The target was a DUF4393 domain-containing protein.

Target sequence: MDPNQIEAWKNFLPQSTIEYLVNPSARTTGQALDGVATALCWPLLKLRIIQKAKLEQFTKEIREKNKQIPVENRDSSKVGLAVKAIEEARYQLNEDDIRKLYVNLIASTVDNRKNNVVSPRLATVVSQFGPSEAKFLKTIYQQSGQQLPYGQLRLDRGNSYGYTFPAKIAINDNSNIVNSFNSSLDILVSLGVVNDNQSKKLEKSDDKYSTIEKILRITINMAKELESKELNLVHSYINLTDFGHDLCKCIFE

Starting nanobody, numbered sequentially along the chain: QVQLVESGGGLVQAGGSLRLSCAASGSGFNILSMGWYRQAPGKQRELVAVIFIIGFPKYADSVEGRSTISSDNAKNTVYLQLSSLKPEDTAVYYCNAAAVYTNRDLKADEYWGQGTQVTVSS

In silico complex, binder last:
């Protein structure tokens, strides 16, 4: 937008957006990205697709997160990636868990300490997350080694015949059950964020696998499903891909 | 200890609907199932509906077709929607949960709410 167009729009644009467009220091430091967010979300606010309170929260979060970047590390050379992240975020501001991922991603795109992990695909990948994917990915990232052991029961009939029950149960480092992640796992695998290592045992996790097996057997018995000595635990685990590690550094830090 | 708090009871006209909710609170436990039982005056406590972490919900015959149980695992909360209410549905409705402490012997224990009265007027 040229200076003459900016003058014509002064009465209609939020002040932080005007500051971004006309102030080289704001662009260099990334300080006006909250104003860019307001401008890009304005049509959706007018159509009542976005709640005003959620947009205000988003802009406040952007401003606060960007202030945490040391002045010497602020880098506007990739501001186009920040704009792309804002464009993707504007349809998901009502989901607090998703909005916070975008706030962190936006900050990462203007922080030179993150230059080795920021890439053009991050916003597109995050745009395909629902709250379940965000929570499940965060759970994996928070585990020691960023690996999550899980199991399923299988009814074996010998010679490779059998049936694996679809219920997947994991135990996190806080000894809490993690369940109901089948769909989120499929999505994260399809996006190249995690690996699903089916039928591969994670080393040094025997206590977690034993707990998983007991939980699955107890629950099957309470549901009056099949209880059989032919039931065996399939040992599996989930870990981040290299891309998944880079993504997590940008959206959870 | 697991603590269960029911809500949503009250007086309802026959043919109406109601939605019961039950929230589990406390620390160090993991829920394996949550459900609803009811007890009418002079009768034994009976299952209404239950939902398991690994399986589909199960319903008593007396409410099948007019009830829905669902859960919000993030809030440790279970909901029972009961429609086409009859005077025979009048009872105290109790939330039930089966839970384990995964840092212990992995024995599932049952926990009960204090109950919420549902009265269906003719």
């Amino acid at each position: 937008m040229d200076p003459n167009q900016i003058e014509a729009w002064k009465n209609f644009l939020p002040q932080s957006t005007i500051e971004y467009l006309v102030n080289p220091s704001a662009r260099t430091t990334g300080q006006a990205l909250d104003g860019v967010a307001t401008a890009l979300c304005w049509p959706l606010l007018k159509l009542r697709i976005i709640q005003k309170a959620k947009l205000e929260q988003f802009t406040k979060e952007i401003r606060e997160k960007n202030k945490q970047i040391p002045v010497e590390n602020r880098d506007s050379s990739k501001v186009g990636l920040a704009v792309k992240a804002i464009e993707e975020a504007r349809y998901q501001l009502n989901e607090d868990d998703i909005r916070k991922l975008y706030v962190n991603l936006i900050a990462s795109t203007v922080d030179n300490r993150k230059n080795n992990v920021v890439s053009p695909r991050l916003a597109t990948v995050v745009s395909q997350f629902g709250p379940s994917e965000a929570k499940f990915l965060k759970t994996i990232y928070q585990q020691s080694g960023q690996q999550l052991p899980y199991g399923q029961l299988r009814l074996d009939r010998g010679n490779s015949y059998g049936y694996t029950f679809p219920a997947k149960i994991a135990i996190n480092d806080n000894s809490n059950i993690v369940n109901s992640f089948n769909s989120s796992l499929d999505i994260l695998v399809s996006l190249g964020v995690v690996n699903d290592n089916q039928s591969k045992k994670l080393e040094k996790s025997d206590d977690k696998y034993s707990t998983i097996e007991k939980i699955l057997r107890i629950t099957i018995n309470m549901a009056k499903e099949l209880e059989s000595k032919e039931l065996n635990l399939v040992h599996s685990y989930i870990n981040l891909t290299d891309f998944g590690h880079d993504l997590c550094k940008c959206i959870f830090e | 200890q697991v603590q269960l708090v029911e809500s949503g009871g009250g007086l309802v006209q026959a043919g109406g609907s109601l939605r019961l909710s039950c929230a589990a609170s406390g620390s160090g436990f993991n829920i394996l199932s949550m459900g609803w039982y009811r007890q009418a005056p002079g009768k034994q406590r009976e299952l209404v509906a239950v939902i398991f972490i690994i399986g589909f919900p199960k319903y008593a015959d007396s409410v099948e077709g007019r009830s829905t149980i669902s859960s919000d695992n993030a809030k440790n909360t279970v909901y029972l929607q009961l429609s086409s209410l009859k005077p025979e549905d009048t009872a105290v409705y109790y939330c039930n949960a089966a839970a384990v402490y995964t840092n212990r012997d992995l024995k599932a224990d049952e926990y009960w709410g204090q109950g919420t009265q549902v009265t269906v007027s003719s």

Every structure and binding outcome here was predicted from modeled complexes of target and binder, and none was measured.

Once L32S/N103G was introduced in the first trial, the nanobody became a far weaker binder in the prediction. Its L32, in CDR1, had rested against the target's M222, while its N103, in CDR3, only grazed the target's S175. The variant had no reliable pose. Serine may have removed useful hydrophobic contact, but glycine could also have loosened CDR3. We kept the starting design.

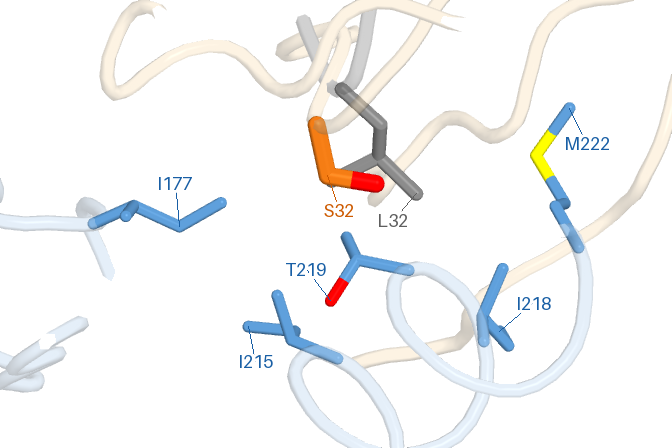
L32S is shown near target I218, T219 and M222, with the old side chain gray, the new one orange and target residues blue. In every panel, a dashed line is a polar contact in that particular model; only those that persist from model to model count as bonds in the text.

Consider next N30S/T102V, which worsened predicted binding. The binder's N30 had hydrogen-bonded to the backbone of target S175 and I177 and lain against N176 and I177. Serine kept only the contact with I177. In CDR3, valine touched target S175 and I177 but lacked the hydrogen bond that T102 had made to the S175 backbone. Both substitutions thus gave up bonds to the same stretch of target, a plausible reason for the decline. Neither was kept.

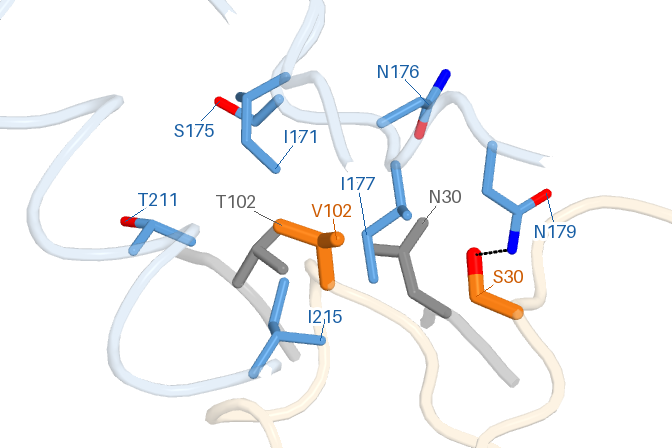
N30S/T102V is shown with target S175, N176 and I177.

For N30S/I53F, the computed verdict was detrimental. Besides shortening N30 again, this trial put an aromatic ring in CDR2, where the binder's I53 had sat against target I169 and T219. The model could not place the variant with confidence, so I cannot separate lost hydrogen bonds from possible crowding. The starting design stayed.

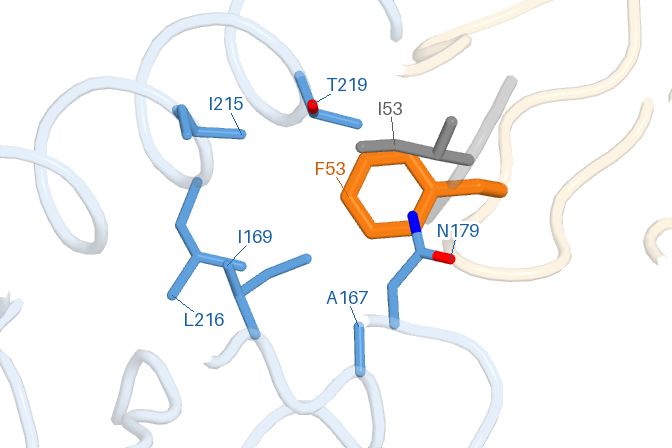
I53F is shown near target I169 and T219.

When the binder was edited by N30R/S33T, it was expected to bind much less strongly. Arginine is long and charged, perhaps a poor replacement for a compact amide bonded to the target backbone. The binder's S33, also in CDR1, had only brushed target M222. No dependable pose emerged to tell the two effects apart, and the pair was dropped.

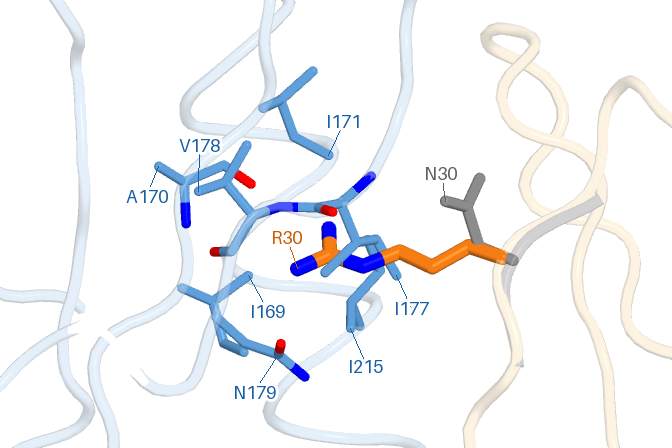
N30R is laid onto the earlier design's pose, near target I171, I177 and N179.

Following F52Y/I54L, the binder was predicted to hold the target more tightly. Both positions lie in CDR2. Tyrosine kept the phenylalanine's contacts with T219, M222 and A223 on a target helix. Leucine retained target T219 and I220 but exchanged A167 for L216, and the binder's framework residue N73 gained contact with target S180. Leucine's different branching may have suited the helix better, although neither substitution was tested alone. This became the best design so far.

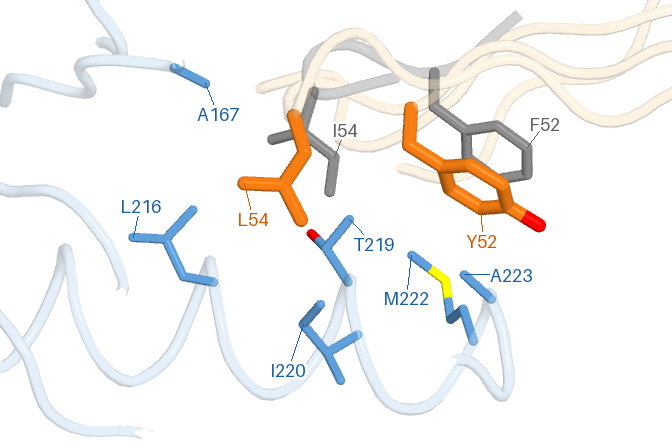
F52Y/I54L is shown with target L216, T219, I220, M222 and A223.

Once Y101K/A108V was added in CDR3, the nanobody became a tighter binder in the model. Its A108 had scarcely reached target I218 and M222, whereas the larger valine settled against M222, a reasonable hydrophobic pairing. Position 101 made no lasting target contact as either tyrosine or lysine, so the contacts cannot tell us what that change contributed. Both substitutions were carried forward.

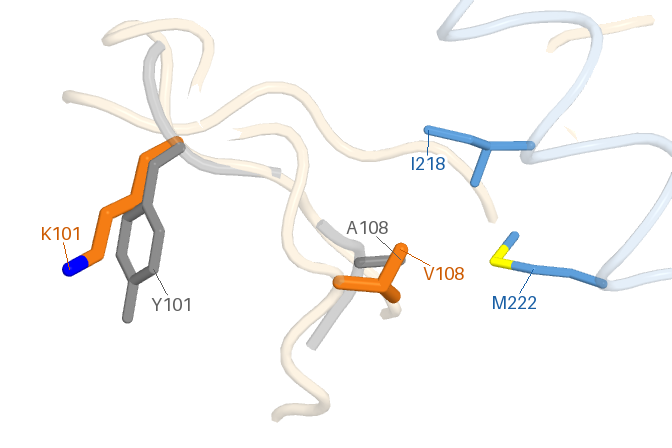
Y101K/A108V is shown with target I218 and M222.

Now consider N30G/L32F, which greatly worsened predicted binding. Glycine removed the binder's amide that bonded to the backbone of target S175 and I177. Phenylalanine put a rigid ring where L32 had fitted against target I218 and M222. Either could have been costly, and the variant had no trustworthy pose. The best design so far was unchanged.

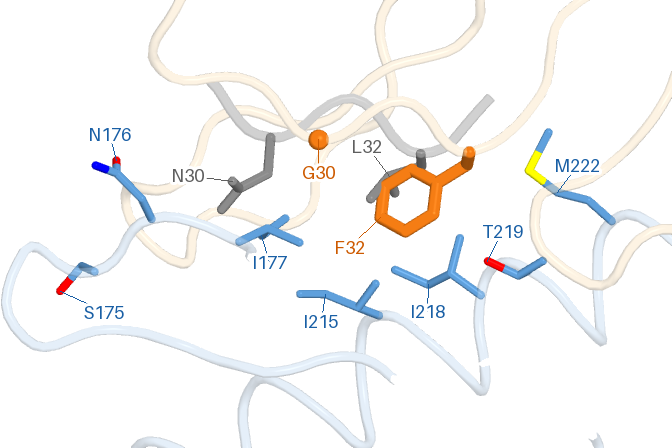
N30G/L32F is shown with target S175, N176, I177, I218 and M222.

The computed verdict on F56Y was strongly detrimental. In CDR2, the binder's F56 had lain against target A223 and E225. Tyrosine contacted target F165 instead, and the salt bridge between binder K58 and target E225 disappeared. Just one added hydroxyl apparently moved the ring and disturbed its neighbor. The same exchange had been part of an improvement at position 52, so how conservative a substitution is depends on where it sits. We retained F56.

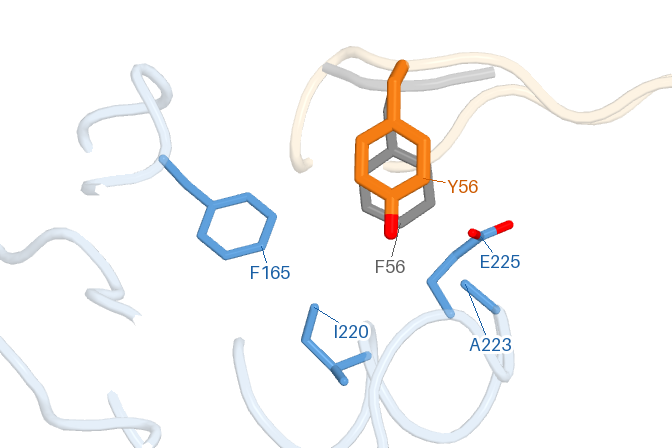
F56Y is shown with target F165, A223 and E225.

Edited by S33F, the binder was expected to bind far less strongly. Its small serine had made only glancing contact with target M222, and with phenylalanine there was no convincing pose. I would infer that the ring had too little room, either against the target or within the nanobody. A light contact need not mean there is space to fill. Serine stayed.

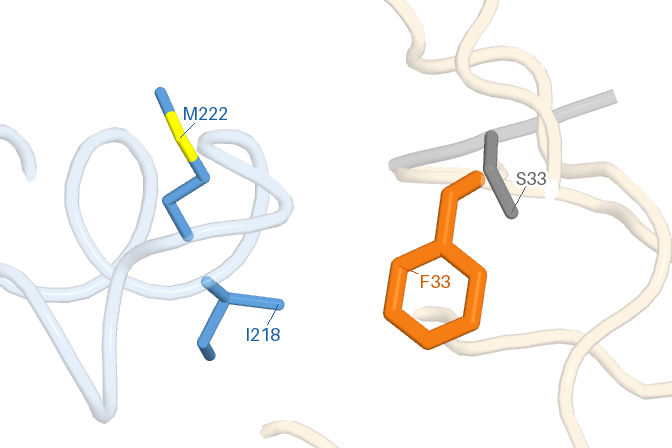
S33F is shown beside target I218 and M222.

Following N30I/I53R, the binder was predicted to bind much less tightly. Isoleucine at position 30 had no side-chain group to hydrogen-bond with the target backbone. Arginine brought a charge to the spot where binder I53 had nestled against target I177 and T219. Both seem chemically ill matched, though no reliable pose was available to check this, and both were discarded.

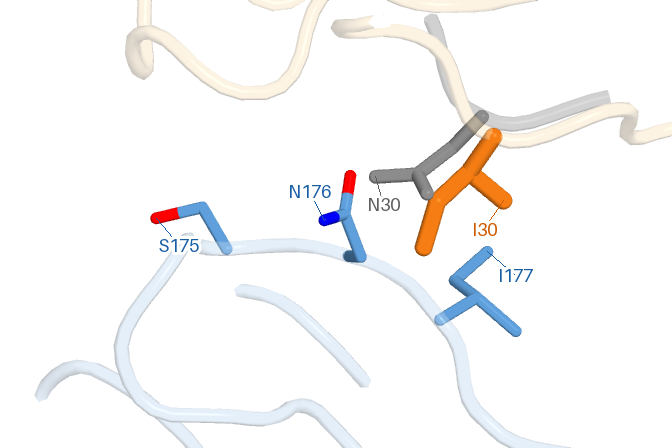
N30I is laid onto the earlier design's pose beside target S175, N176 and I177.

Once S33W/A98I was introduced, the nanobody became a far weaker binder in the calculation. Its S33 and, in CDR3, its A98 had each just skimmed target M222. Enlarging both left the model without a settled pose. That fitted the crowding suggested by S33F, but told us little about position 98 alone. Neither substitution was kept.

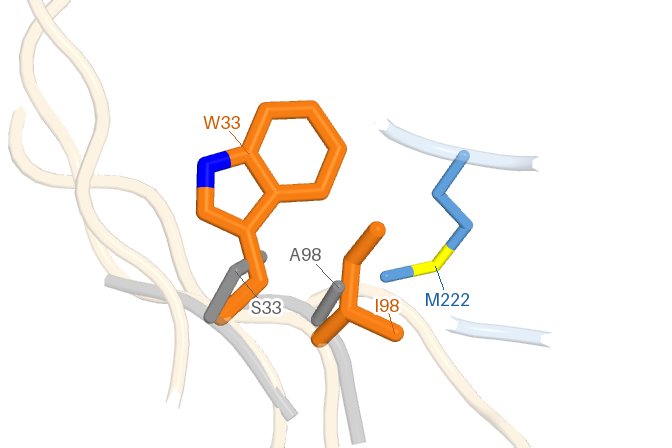
S33W/A98I is laid onto the earlier design's pose beside target M222.

Then consider N30L on its own, which worsened predicted binding. Leucine lay against target I169, I177 and N179 but lost the asparagine's backbone hydrogen bonds. The rest of the interface shifted too. Binder L32 gained target T219, binder L54 traded target L216 for F165, and binder T102 left target S175 and formed a backbone bond with I177. The hydrogen bond from binder N73 to target S180 was also lost. The new contacts apparently did not repay these losses, which suggests that N30's polar anchoring mattered. We retained the asparagine.

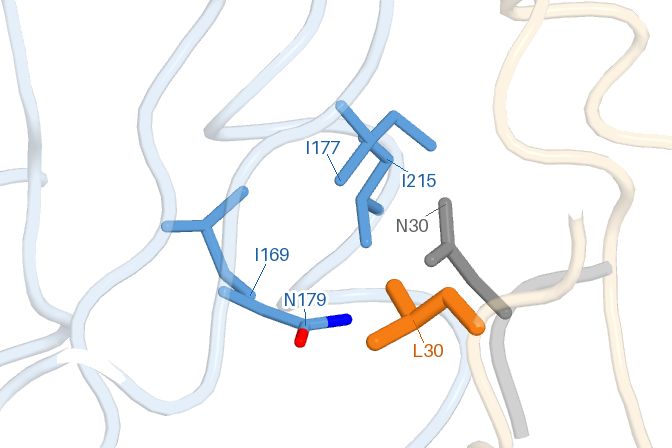
N30L is shown with target I169, I177 and N179, with the old binder laid onto the new pose.

For N103T, the computed verdict was beneficial. In the best design so far, the binder's N103 had no persistent target contact. Threonine tucked against target I171, S175, N176, I177 and I215, and hydrogen-bonded to the S175 backbone through both its side chain and its own backbone. Its pairing of a methyl with a hydroxyl probably suited a site with both hydrophobic side chains and exposed backbone.

Around it, binder N30 exchanged its bond to the target S175 backbone for one to N176, while binder I53 reached target N179 and binder R104 reached S175. Binder T102 and V108 lost their contacts with target S175 and M222, respectively. The substitution was carried forward.

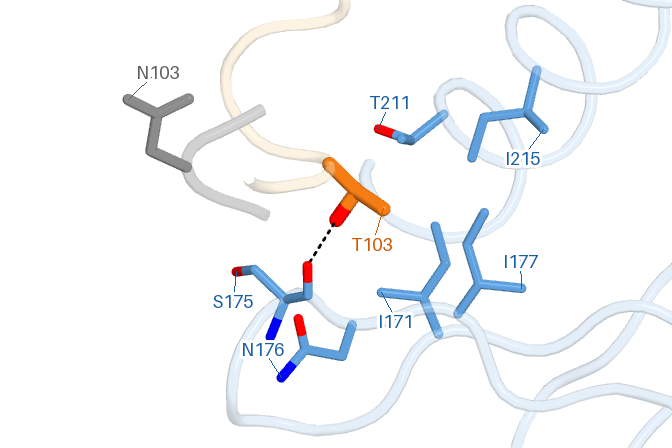
N103T is shown with target I171, S175, N176, I177 and I215, with the old binder laid onto the new pose.

When the binder was edited by L32Y/Y52P, it was expected to bind far less strongly. Its L32 and Y52 had both leaned on target M222, with Y52 also covering T219 and A223. Tyrosine added bulk at position 32, while proline removed the aromatic ring at 52 and may have distorted CDR2. No credible pose remained, and the pair was rejected.

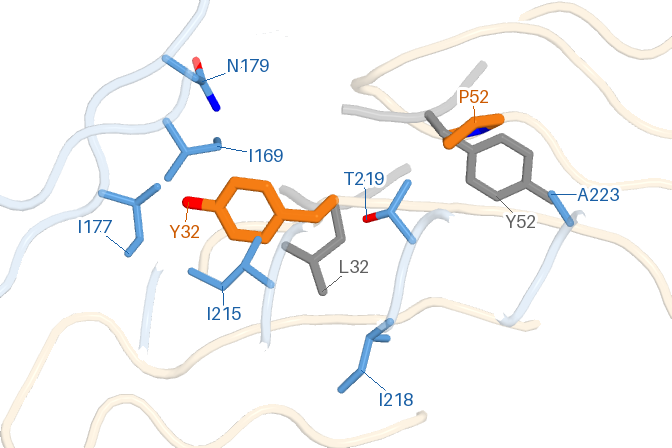
L32Y/Y52P is shown near target I218, T219 and A223.

Following L54D, the binder was predicted to bind much less tightly. Its leucine had sat among target L153, L216, T219 and I220, a largely hydrophobic patch. Aspartate would have to give up water there with no positive partner among those residues, which probably explains why the model could not place the variant reliably. Leucine was retained.

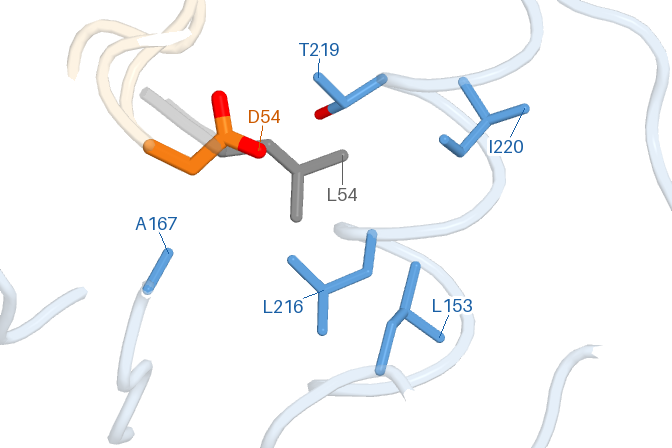
L54D is laid onto the earlier design's pose among target L153, L216, T219 and I220.

The best design overall therefore carried F52Y/I54L/Y101K/N103T/A108V. It had a confidently modeled interface and was predicted to bind far better than the starting nanobody.

Final sequence: QVQLVESGGGLVQAGGSLRLSCAASGSGFNILSMGWYRQAPGKQRELVAVIYILGFPKYADSVEGRSTISSDNAKNTVYLQLSSLKPEDTAVYYCNAAAVKTTRDLKVDEYWGQGTQVTVSS

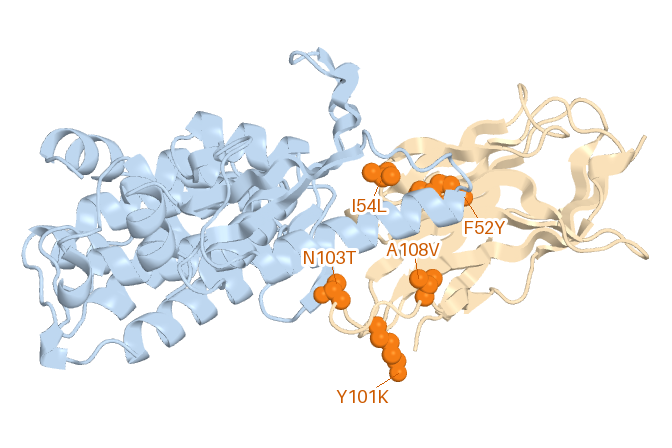
The whole final complex is shown with the target pale blue, the binder pale orange and the side chains that differ from the start as orange spheres.

So what did this target want? The predictions favored hydrophobic and aromatic cover along its helix from T211 to A223, supplied by the binder's L32, Y52, I53, L54 and L106. At the end of that helix, they favored phenylalanine at binder position 56, with K58 bonding to the backbone of target A223. Along the target strand from S175 to I177, they favored compact hydrogen-bonding side chains, asparagine at binder position 30 and threonine at 103. Binder R104 and N73 added polar contacts with target S175 and S180.

The single substitutions argued against charge at binder position 54, bulk at 33, an added hydroxyl at 56 and a hydrophobic replacement at 30. Changes at 32, 53 and 98, and proline at 52, also fared poorly, but only in pairs, so those warnings are less certain. Above all, the predictions favored keeping the hydrogen bonds to the target strand while covering the helix with side chains of the right size.